User: A tyrosine on a strand sits at the heart of this site, on a (2Fe-2S) ferredoxin domain-containing protein from Campylobacterales.

Target: MENRRFNTMGSEVVDGYVCKPKKLISDKPIMYFKTQIFLCDGERCSAANKNKELAAHLRELLKRMQLHTGKNRIKISRTNCFGACRFRQVAVVYENTKANGYLANNNIWLKNIHKYDMKKWESLFNDLSSNHALEGLEYEQIPMSELEDE

Starting minibinder: SELMELRRAVISMMQIIYMETGDPEILRQIEEASSGPFTIEQVEEFLAYVDRQIAEYDDDDEDFLDILNLGRVQGEAAYDVLKNQ

Backbone model:
Amino acid sequence: MENRRFNTMGSEVVDGYVCKPKKLISDKPIMYFKTQIFLCDGERCSAANKNKELAAHLRELLKRMQLHTGKNRIKISRTNCFGACRFRQVAVVYENTKANGYLANNNIWLKNIHKYDMKKWESLFNDLSSNHALEGLEYEQIPMSELEDE
Amino acid sequence: SELMELRRAVISMMQIIYMETGDPEILRQIEEASSGPFTIEQVEEFLAYVDRQIAEYDDDDEDFLDILNLGRVQGEAAYDVLKNQ
């Protein structure tokens, strides 16, 4: 009988999987988030002073909204260039469907996020935490190639 | 469809990893996953790749570890859908 094991964040533990985090934080497991947003921090996206503090400001906003922990946690991460610099500044939204994530908002590539004021970020976080589909809302997306299933 | 959305998400995670690493192995996986049927074997290969990268991970770049862990989340979701077809 197959016995599926799950970690405390709902991710299946697979035999042979090895996780080697740099730092253990007892109250913040690696996989504990509903939504993860990657901010492009590559040279072209992070040019100019206004982008220098964005992640810190967003984490502070998430704390004020109580979305920095819990079942609806939104995690902010930085990453190098996505290869989409002409749409800068870019952010990508991922939903963790094993931890209350909403699939319709998974893999959404947002452009021109440098133009967001903090009220627009707050609206985005509310829409994400409330599982409102971002498609058709005021968040401009990067056109993506369509993939074919057979 | 759920599978099509997860296929796109897995390929996007592969692309992000490729931009961070330049690893031709993940580029090959992108090319394979972007054409023809999307298969459970392709997802298993991706997950094995991610597991290997996590096991060999030995620097201070917390953001790259976040990328790898998210790749595993997306791959496991795709695996579950493919397994239940």
């Amino acid at each position: 009988m197959e016995n599926r094991r799950f970690n405390t964040m709902g991710s299946e533990v697979v035999d042979g999987y090895v996780c080697k985090p740099k730092k253990l934080i007892s109250d913040k497991p690696i996989m504990y988030f509903k939504t993860q947003i990657f901010l492009c921090d590559g040279e072209r996206c992070s040019a100019a002073n206004k982008n220098k503090e964005l992640a810190a400001h967003l984490r502070e906003l998430l704390k004020r909204m109580q979305l920095h922990t819990g079942k609806n946690r939104i995690k902010i991460s930085r990453t190098n260039c996505f290869g989409a610099c002409r749409f800068r500044q870019v952010a990508v939204v991922y939903e963790n469907t094993k931890a209350n994530g909403y699939l319709a908002n998974n893999n959404i590539w947002l452009k021109n996020i440098h133009k967001y004021d903090m009220k627009k970020w707050e609206s985005l976080f509310n829409d994400l935490s409330s599982n409102h589909a971002l498609e058709g809302l005021e968040y401009e997306q990067i056109p993506m190639s369509e993939l074919e299933d057979e | 469809s759920e599978l099509m959305e997860l296929r796109r998400a897995v390929i996007s995670m592969m692309q992000i990893i490729y931009m961070e690493t330049g690893d031709p192995e993940i580029l090959r996986q992108i090319e394979e996953a972007s054409s023809g049927p999307f298969t459970i074997e392709q997802v298993e290969e991706f997950l094995a790749y991610v597991d290997r990268q996590i096991a060999e991970y030995d620097d201070d770049d917390e953001d790259f570890l976040d990328i790898l862990n998210l790749g595993r989340v997306q791959g496991e979701a795709a695996y579950d859908v493919l397994k239940n077809q």

How do they meet?

Model: Structures and effects alike are computed here, with nothing measured in a lab. That tyrosine is the target's Tyr94, contacted by Met13 and Ile16 on binder helix 1 and by Leu70 and Gln74 on helix 4. The starting design is the first parent sequence, and a variant replaces the parent only by ranking higher.

User: Is predicted binding preserved, improved, or reduced following D63Q+K83E?

Model: Preserved, so the parent sequence stays. On binder helix 4, Gln63 rests against target Arg78 as aspartate does, and adds a hydrogen bond to the target's Thr79 backbone. Binder position 83 has no stable contact either way.

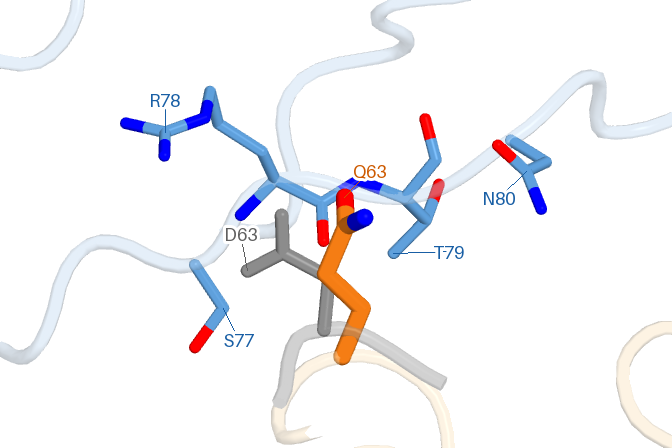
D63Q beside target Arg78 and Thr79, with the old side chain gray, the new one orange and target residues blue. Each close-up shows one of several predicted models, with close polar atoms joined by dashes; the text follows the consensus of the predictions, so the two can differ.

User: Does R7M+L65I+R72P sacrifice binding strength?

Model: Yes, predicted strength falls sharply, and the variant cannot be placed reliably. In the parent, Arg7 on helix 1 meets target Leu147 and Asp149, while on helix 4 Leu65 grazes target Lys22 and Arg72 has no steady partner. Proline may disrupt that helix, though its effect is not isolated.

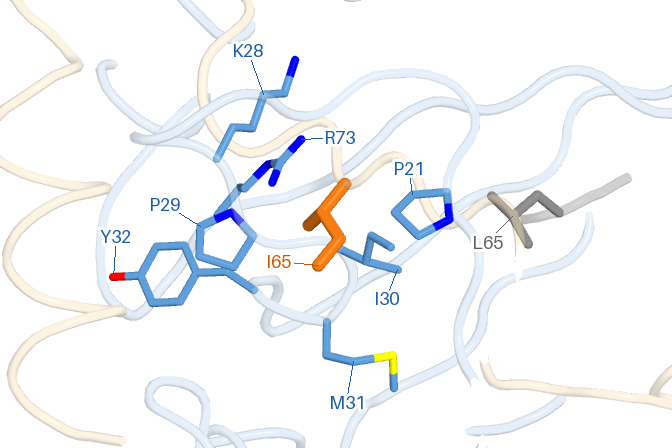
L65I, with the variant laid onto the parent's pose, near target Pro21, Ile30 and Met31.

User: Is E62Q+Q74F likely to strengthen binding?

Model: No, it is predicted to weaken it greatly, leaving no trustworthy pose. On helix 4, the parent's Glu62 only brushes target Lys22, but its Gln74 lies against target Tyr94 and hydrogen-bonds to Asn106 and the Glu95 backbone. A phenylalanine side chain cannot make those bonds, a plausible cause.

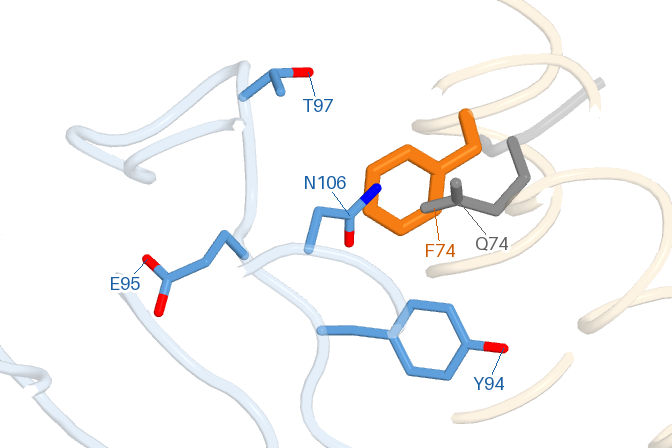
Q74F among target Tyr94, Glu95, Thr97 and Asn106.

User: Is binding preserved, improved, or reduced following S34Q+E56L+N69S?

Model: Preserved, in the prediction. Binder position 34, on helix 2, loses a faint touch on target Leu147, position 56 on helix 3 stays unengaged, and the shorter Ser69 lets go of target Met31. The pose shifts, parting binder Arg7 and Ile11 from target Leu147 at no evident cost.

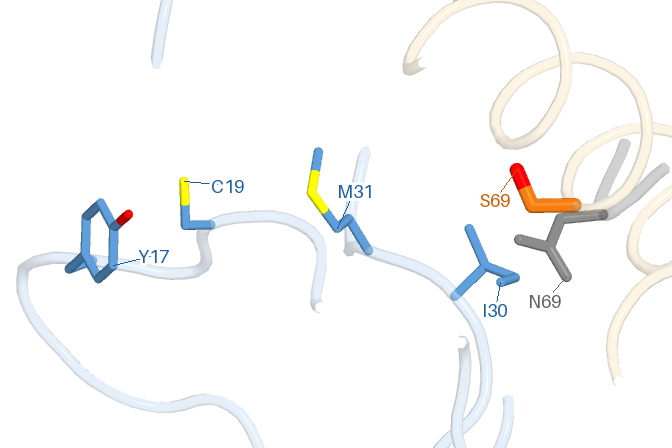
N69S near target Ile30 and Met31.

User: Does A9E+V73I+D80A sacrifice binding strength?

Model: Yes, the predicted loss is large, with no dependable pose. The parent's Ala9 sits against target Asn107, its Val73 against target Asn96, and its Asp80 pairs with target Lys98. Alanine cannot keep that salt bridge, and glutamate may force charge into a tight spot, but the swaps cannot be judged separately.

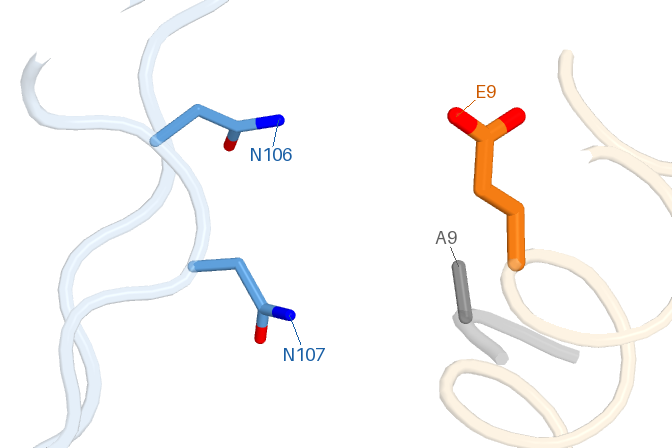
A9E beside target Asn106 and Asn107.

User: Is Y57E+E76K likely to strengthen binding?

Model: No, the prediction is about neutral. Binder loop position 57 gives up its contact with target Lys22. On helix 4, position 76 trades a light touch on target Lys98 for a hydrogen bond to the target's Ser26 backbone.

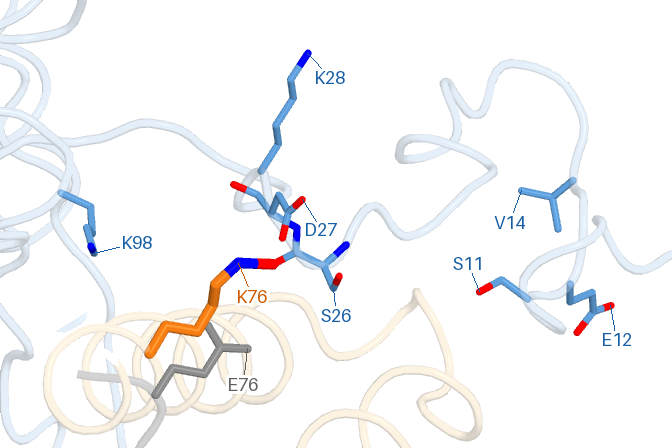
E76K with target Ser26, Asp27 and Lys98.

User: Is binding preserved, improved, or reduced following R8V+D63W+L65Q?

Model: Preserved, as modelled. Binder Arg8 contacts target Leu147 and makes a backbone hydrogen bond with Asn107, which valine merely skims. Binder Trp63 spreads from target Arg78 onto Thr79 and Asn80, while binder position 65 stays marginal. The broader coverage brings no net gain in this combination.

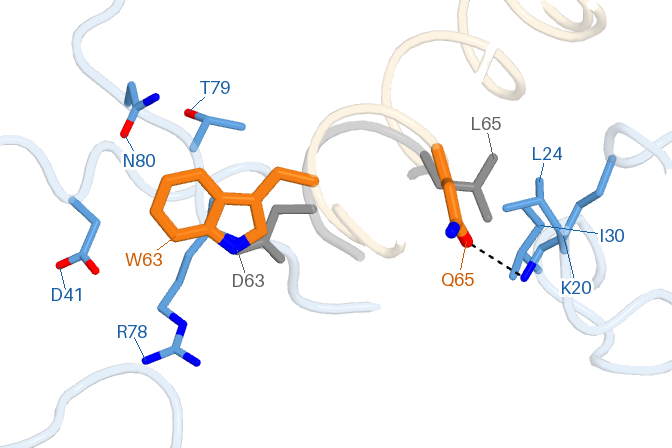
D63W+L65Q with target Lys20, Arg78, Thr79 and Asn80.

User: Does A9V+E76D sacrifice binding strength?

Model: No, predicted strength is preserved. Binder Val9 keeps alanine's contact with target Asn107 and also reaches Tyr94 and Asn106, suggesting room for a small nonpolar side chain, although neighbouring binder Arg7 and Arg8 lose contacts. Binder Asp76, like glutamate, hardly reaches target Lys98.

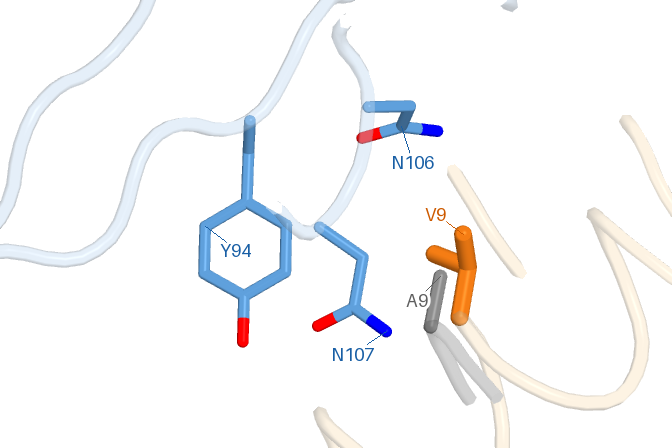
A9V beside target Tyr94, Asn106 and Asn107.

User: Is L70H+V73S likely to strengthen binding?

Model: No, it is expected to weaken it, and the pose becomes uncertain. The parent's Leu70 nestles among target Phe33, Phe38 and Tyr94, with its Val73 against target Asn96. More polar side chains probably suit this largely aromatic patch less well.

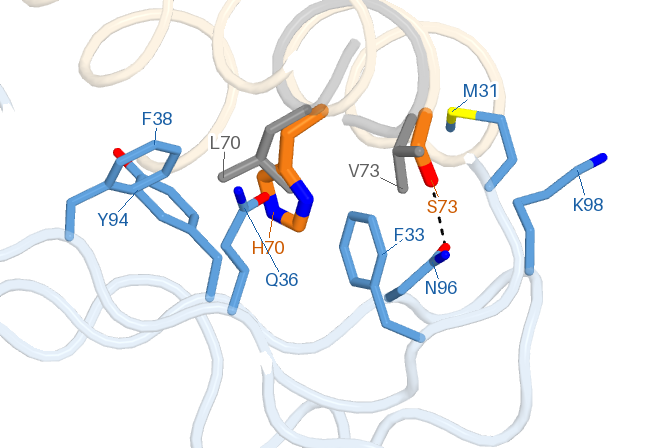
L70H+V73S with target Phe33, Phe38, Tyr94 and Asn96.

User: Is binding preserved, improved, or reduced following E56D+E62Q?

Model: Predicted binding is preserved. Binder position 56 still has no partner, and position 62 loses only its glancing contact with target Lys22. Since E62Q is tolerated here, Q74F is the likelier cause of the drop with E62Q+Q74F.

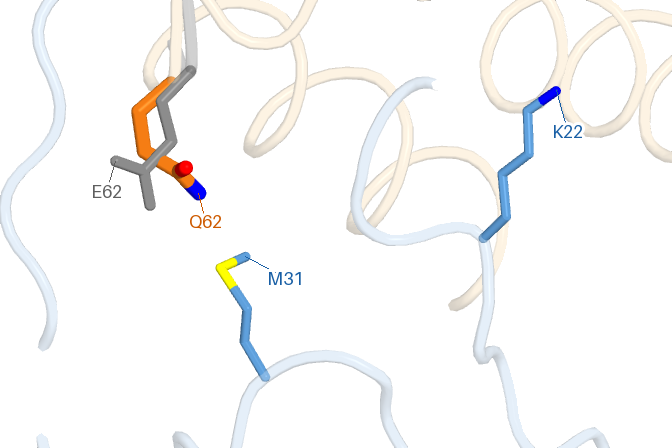
E62Q near target Lys22 and Met31.

User: Does E56D+N69Q+E76T sacrifice binding strength?

Model: No, computed strength holds. Binder Gln69 keeps asparagine's contact with target Met31, while binder Asp56 and Thr76 have no stable partners. Binder Arg7 loses its salt bridge to target Asp149, which suggests that this pairing is dispensable.

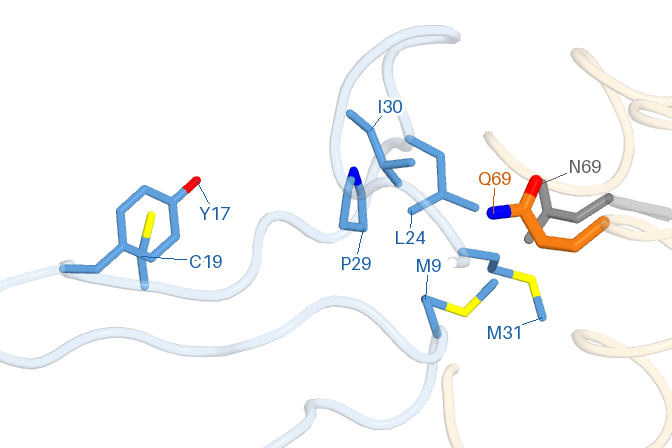
N69Q near target Pro29, Ile30 and Met31.

User: Is D51E+A55E+E62V likely to strengthen binding?

Model: No, it is probably neutral, by the prediction. On binder helix 3, position 51 stays free, and position 55 goes from grazing target Val18 to leaning on Lys23. Binder position 62 remains peripheral. The shifted pose gains contacts with target Leu24 and Met9 but sheds some with Leu147 and Asp149.

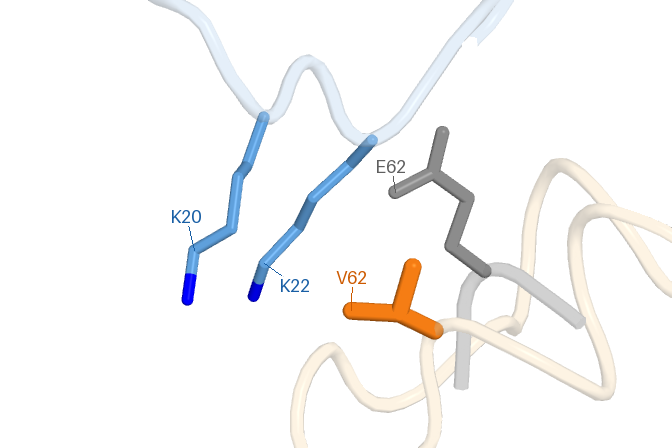
E62V near target Lys20 and Lys22.

User: Is binding preserved, improved, or reduced following D60E+D63E?

Model: Preserved in the model, so the starting design remains the parent sequence. Both swaps lengthen a side chain and keep its charge. Binder loop position 60 loses a slight touch on target Lys22, and binder Glu63 still lies against target Arg78.

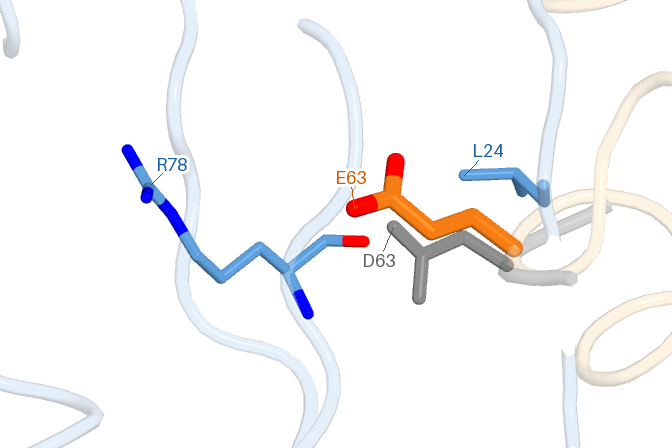
D63E, with the old binder laid onto the new pose, near target Leu24 and Arg78.

User: Does Q15R+Y57A sacrifice binding strength?

Model: No, predicted strength improves, and this variant becomes the parent sequence. Position 15, on binder helix 1, has no steady contact before or after, and binder Ala57 drops tyrosine's contact with target Lys22. As the pose shifts, binder Asp66 settles against target Ser77, while binder Arg7 and Arg8 lose contacts. These changes do not clearly explain the gain, and removing the same tyrosine in Y57E+E76K is neutral.

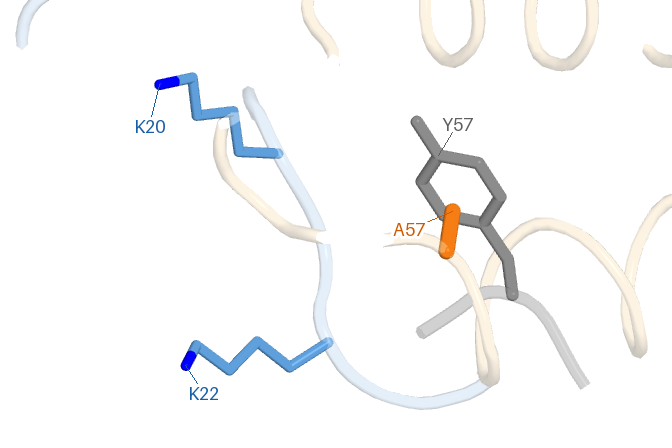
Y57A near target Lys20 and Lys22.

User: On that parent, is E2V+L47E+D59E likely to strengthen binding?

Model: Yes, the predicted gain is large, and all three swaps join the parent sequence. On binder helix 1, Val2 meets target Leu103 as glutamate does, plausibly a better match for a nonpolar partner. Binder position 47, on helix 3, has no stable contact either way, and loop position 59 stops brushing target Lys20 and Lys22.

In the shifted pose, binder Met13 reaches target Phe38, binder Asp63 hydrogen-bonds to the target's Arg78 backbone, and binder Glu76 forms a salt bridge with target Lys98. Binder Glu20 loses its hydrogen bond to target Thr79. The new seating may explain the gain, but no single swap can take the credit.

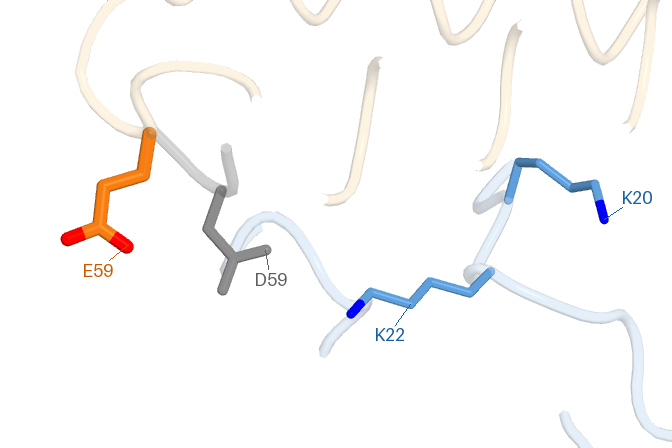
D59E near target Lys20 and Lys22.

User: Is binding preserved, improved, or reduced following V2M+N69R+L70F?

Model: Reduced, by the prediction, so these swaps are not kept. Binder Met2 stays on target Leu103. Binder position 69 goes from skimming target Phe33 to contacting Lys20 and hydrogen-bonding to the Pro21 backbone. Binder Phe70 keeps leucine's target partners, Phe33, Gln36, Phe38 and Tyr94, and adds Asn96. The contacts do not explain the loss, though the larger ring may fit less comfortably.

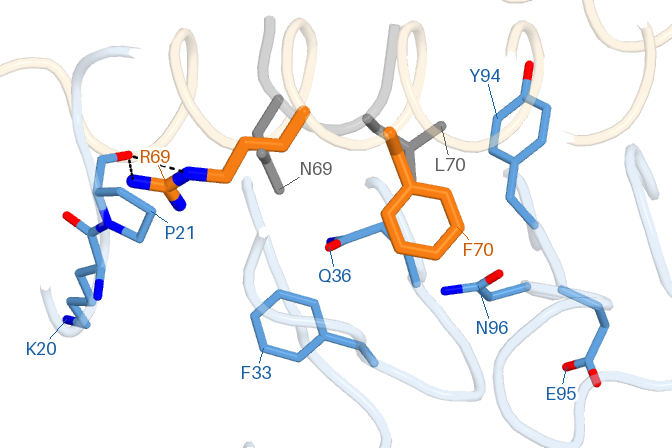
N69R+L70F with target Lys20, Pro21, Phe33, Tyr94 and Asn96.

User: Which design ranks highest overall?

Model: The one carrying Q15R+Y57A and E2V+L47E+D59E, predicted to bind far better than the start, with a confidently modelled interface.

Final sequence: SVLMELRRAVISMMRIIYMETGDPEILRQIEEASSGPFTIEQVEEFEAYVDRQIAEADEDDEDFLDILNLGRVQGEAAYDVLKNQ

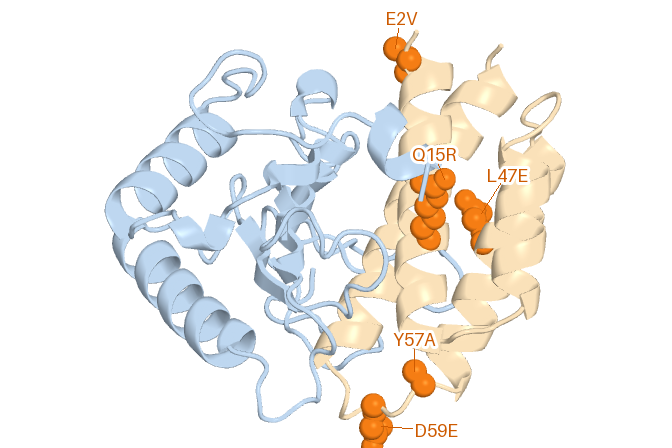
The whole final complex, with the target pale blue, the binder pale orange and side chains that differ from the start as orange spheres.

User: What does this target want from a binder?

Model: The predictions favor a nonpolar core on helices 1 and 4. Binder Met13, Ile16, Ile67, Leu70 and Val73 together cover the target's aromatic Phe33, Phe38, Tyr94 and Trp109. Binder Val2 and Leu6 meet target Leu103, binder Met19 meets target Phe82, and binder position 9 suits alanine or valine.

Around that core, they favor matched polar partners. Binder Ser12 hydrogen-bonds to target Tyr94 and Asn107, and binder Gln74 to target Glu95 and Asn106. Binder acids answer the target's basic residues: Glu20 and Asp61 pair with Arg44, Asp63 with Arg78, Asp66 with Lys75, and Glu76 and Asp80 with Lys98. In the final complex, binder Arg15 also reaches target Glu150 and the Leu147 backbone. Many of these positions are never varied, so their roles rest on modelled contacts alone, whereas binder positions 56, 62, 63 and 76 accept several side chains in the starting design.

The predictions disfavor variants with proline within helix 4, phenylalanine at binder position 74, polar residues at 70 and 73, bulkier ones at 69 and 70, or charge at 9 alongside loss of Asp80. Each of these warnings is inferred from swaps made in combination.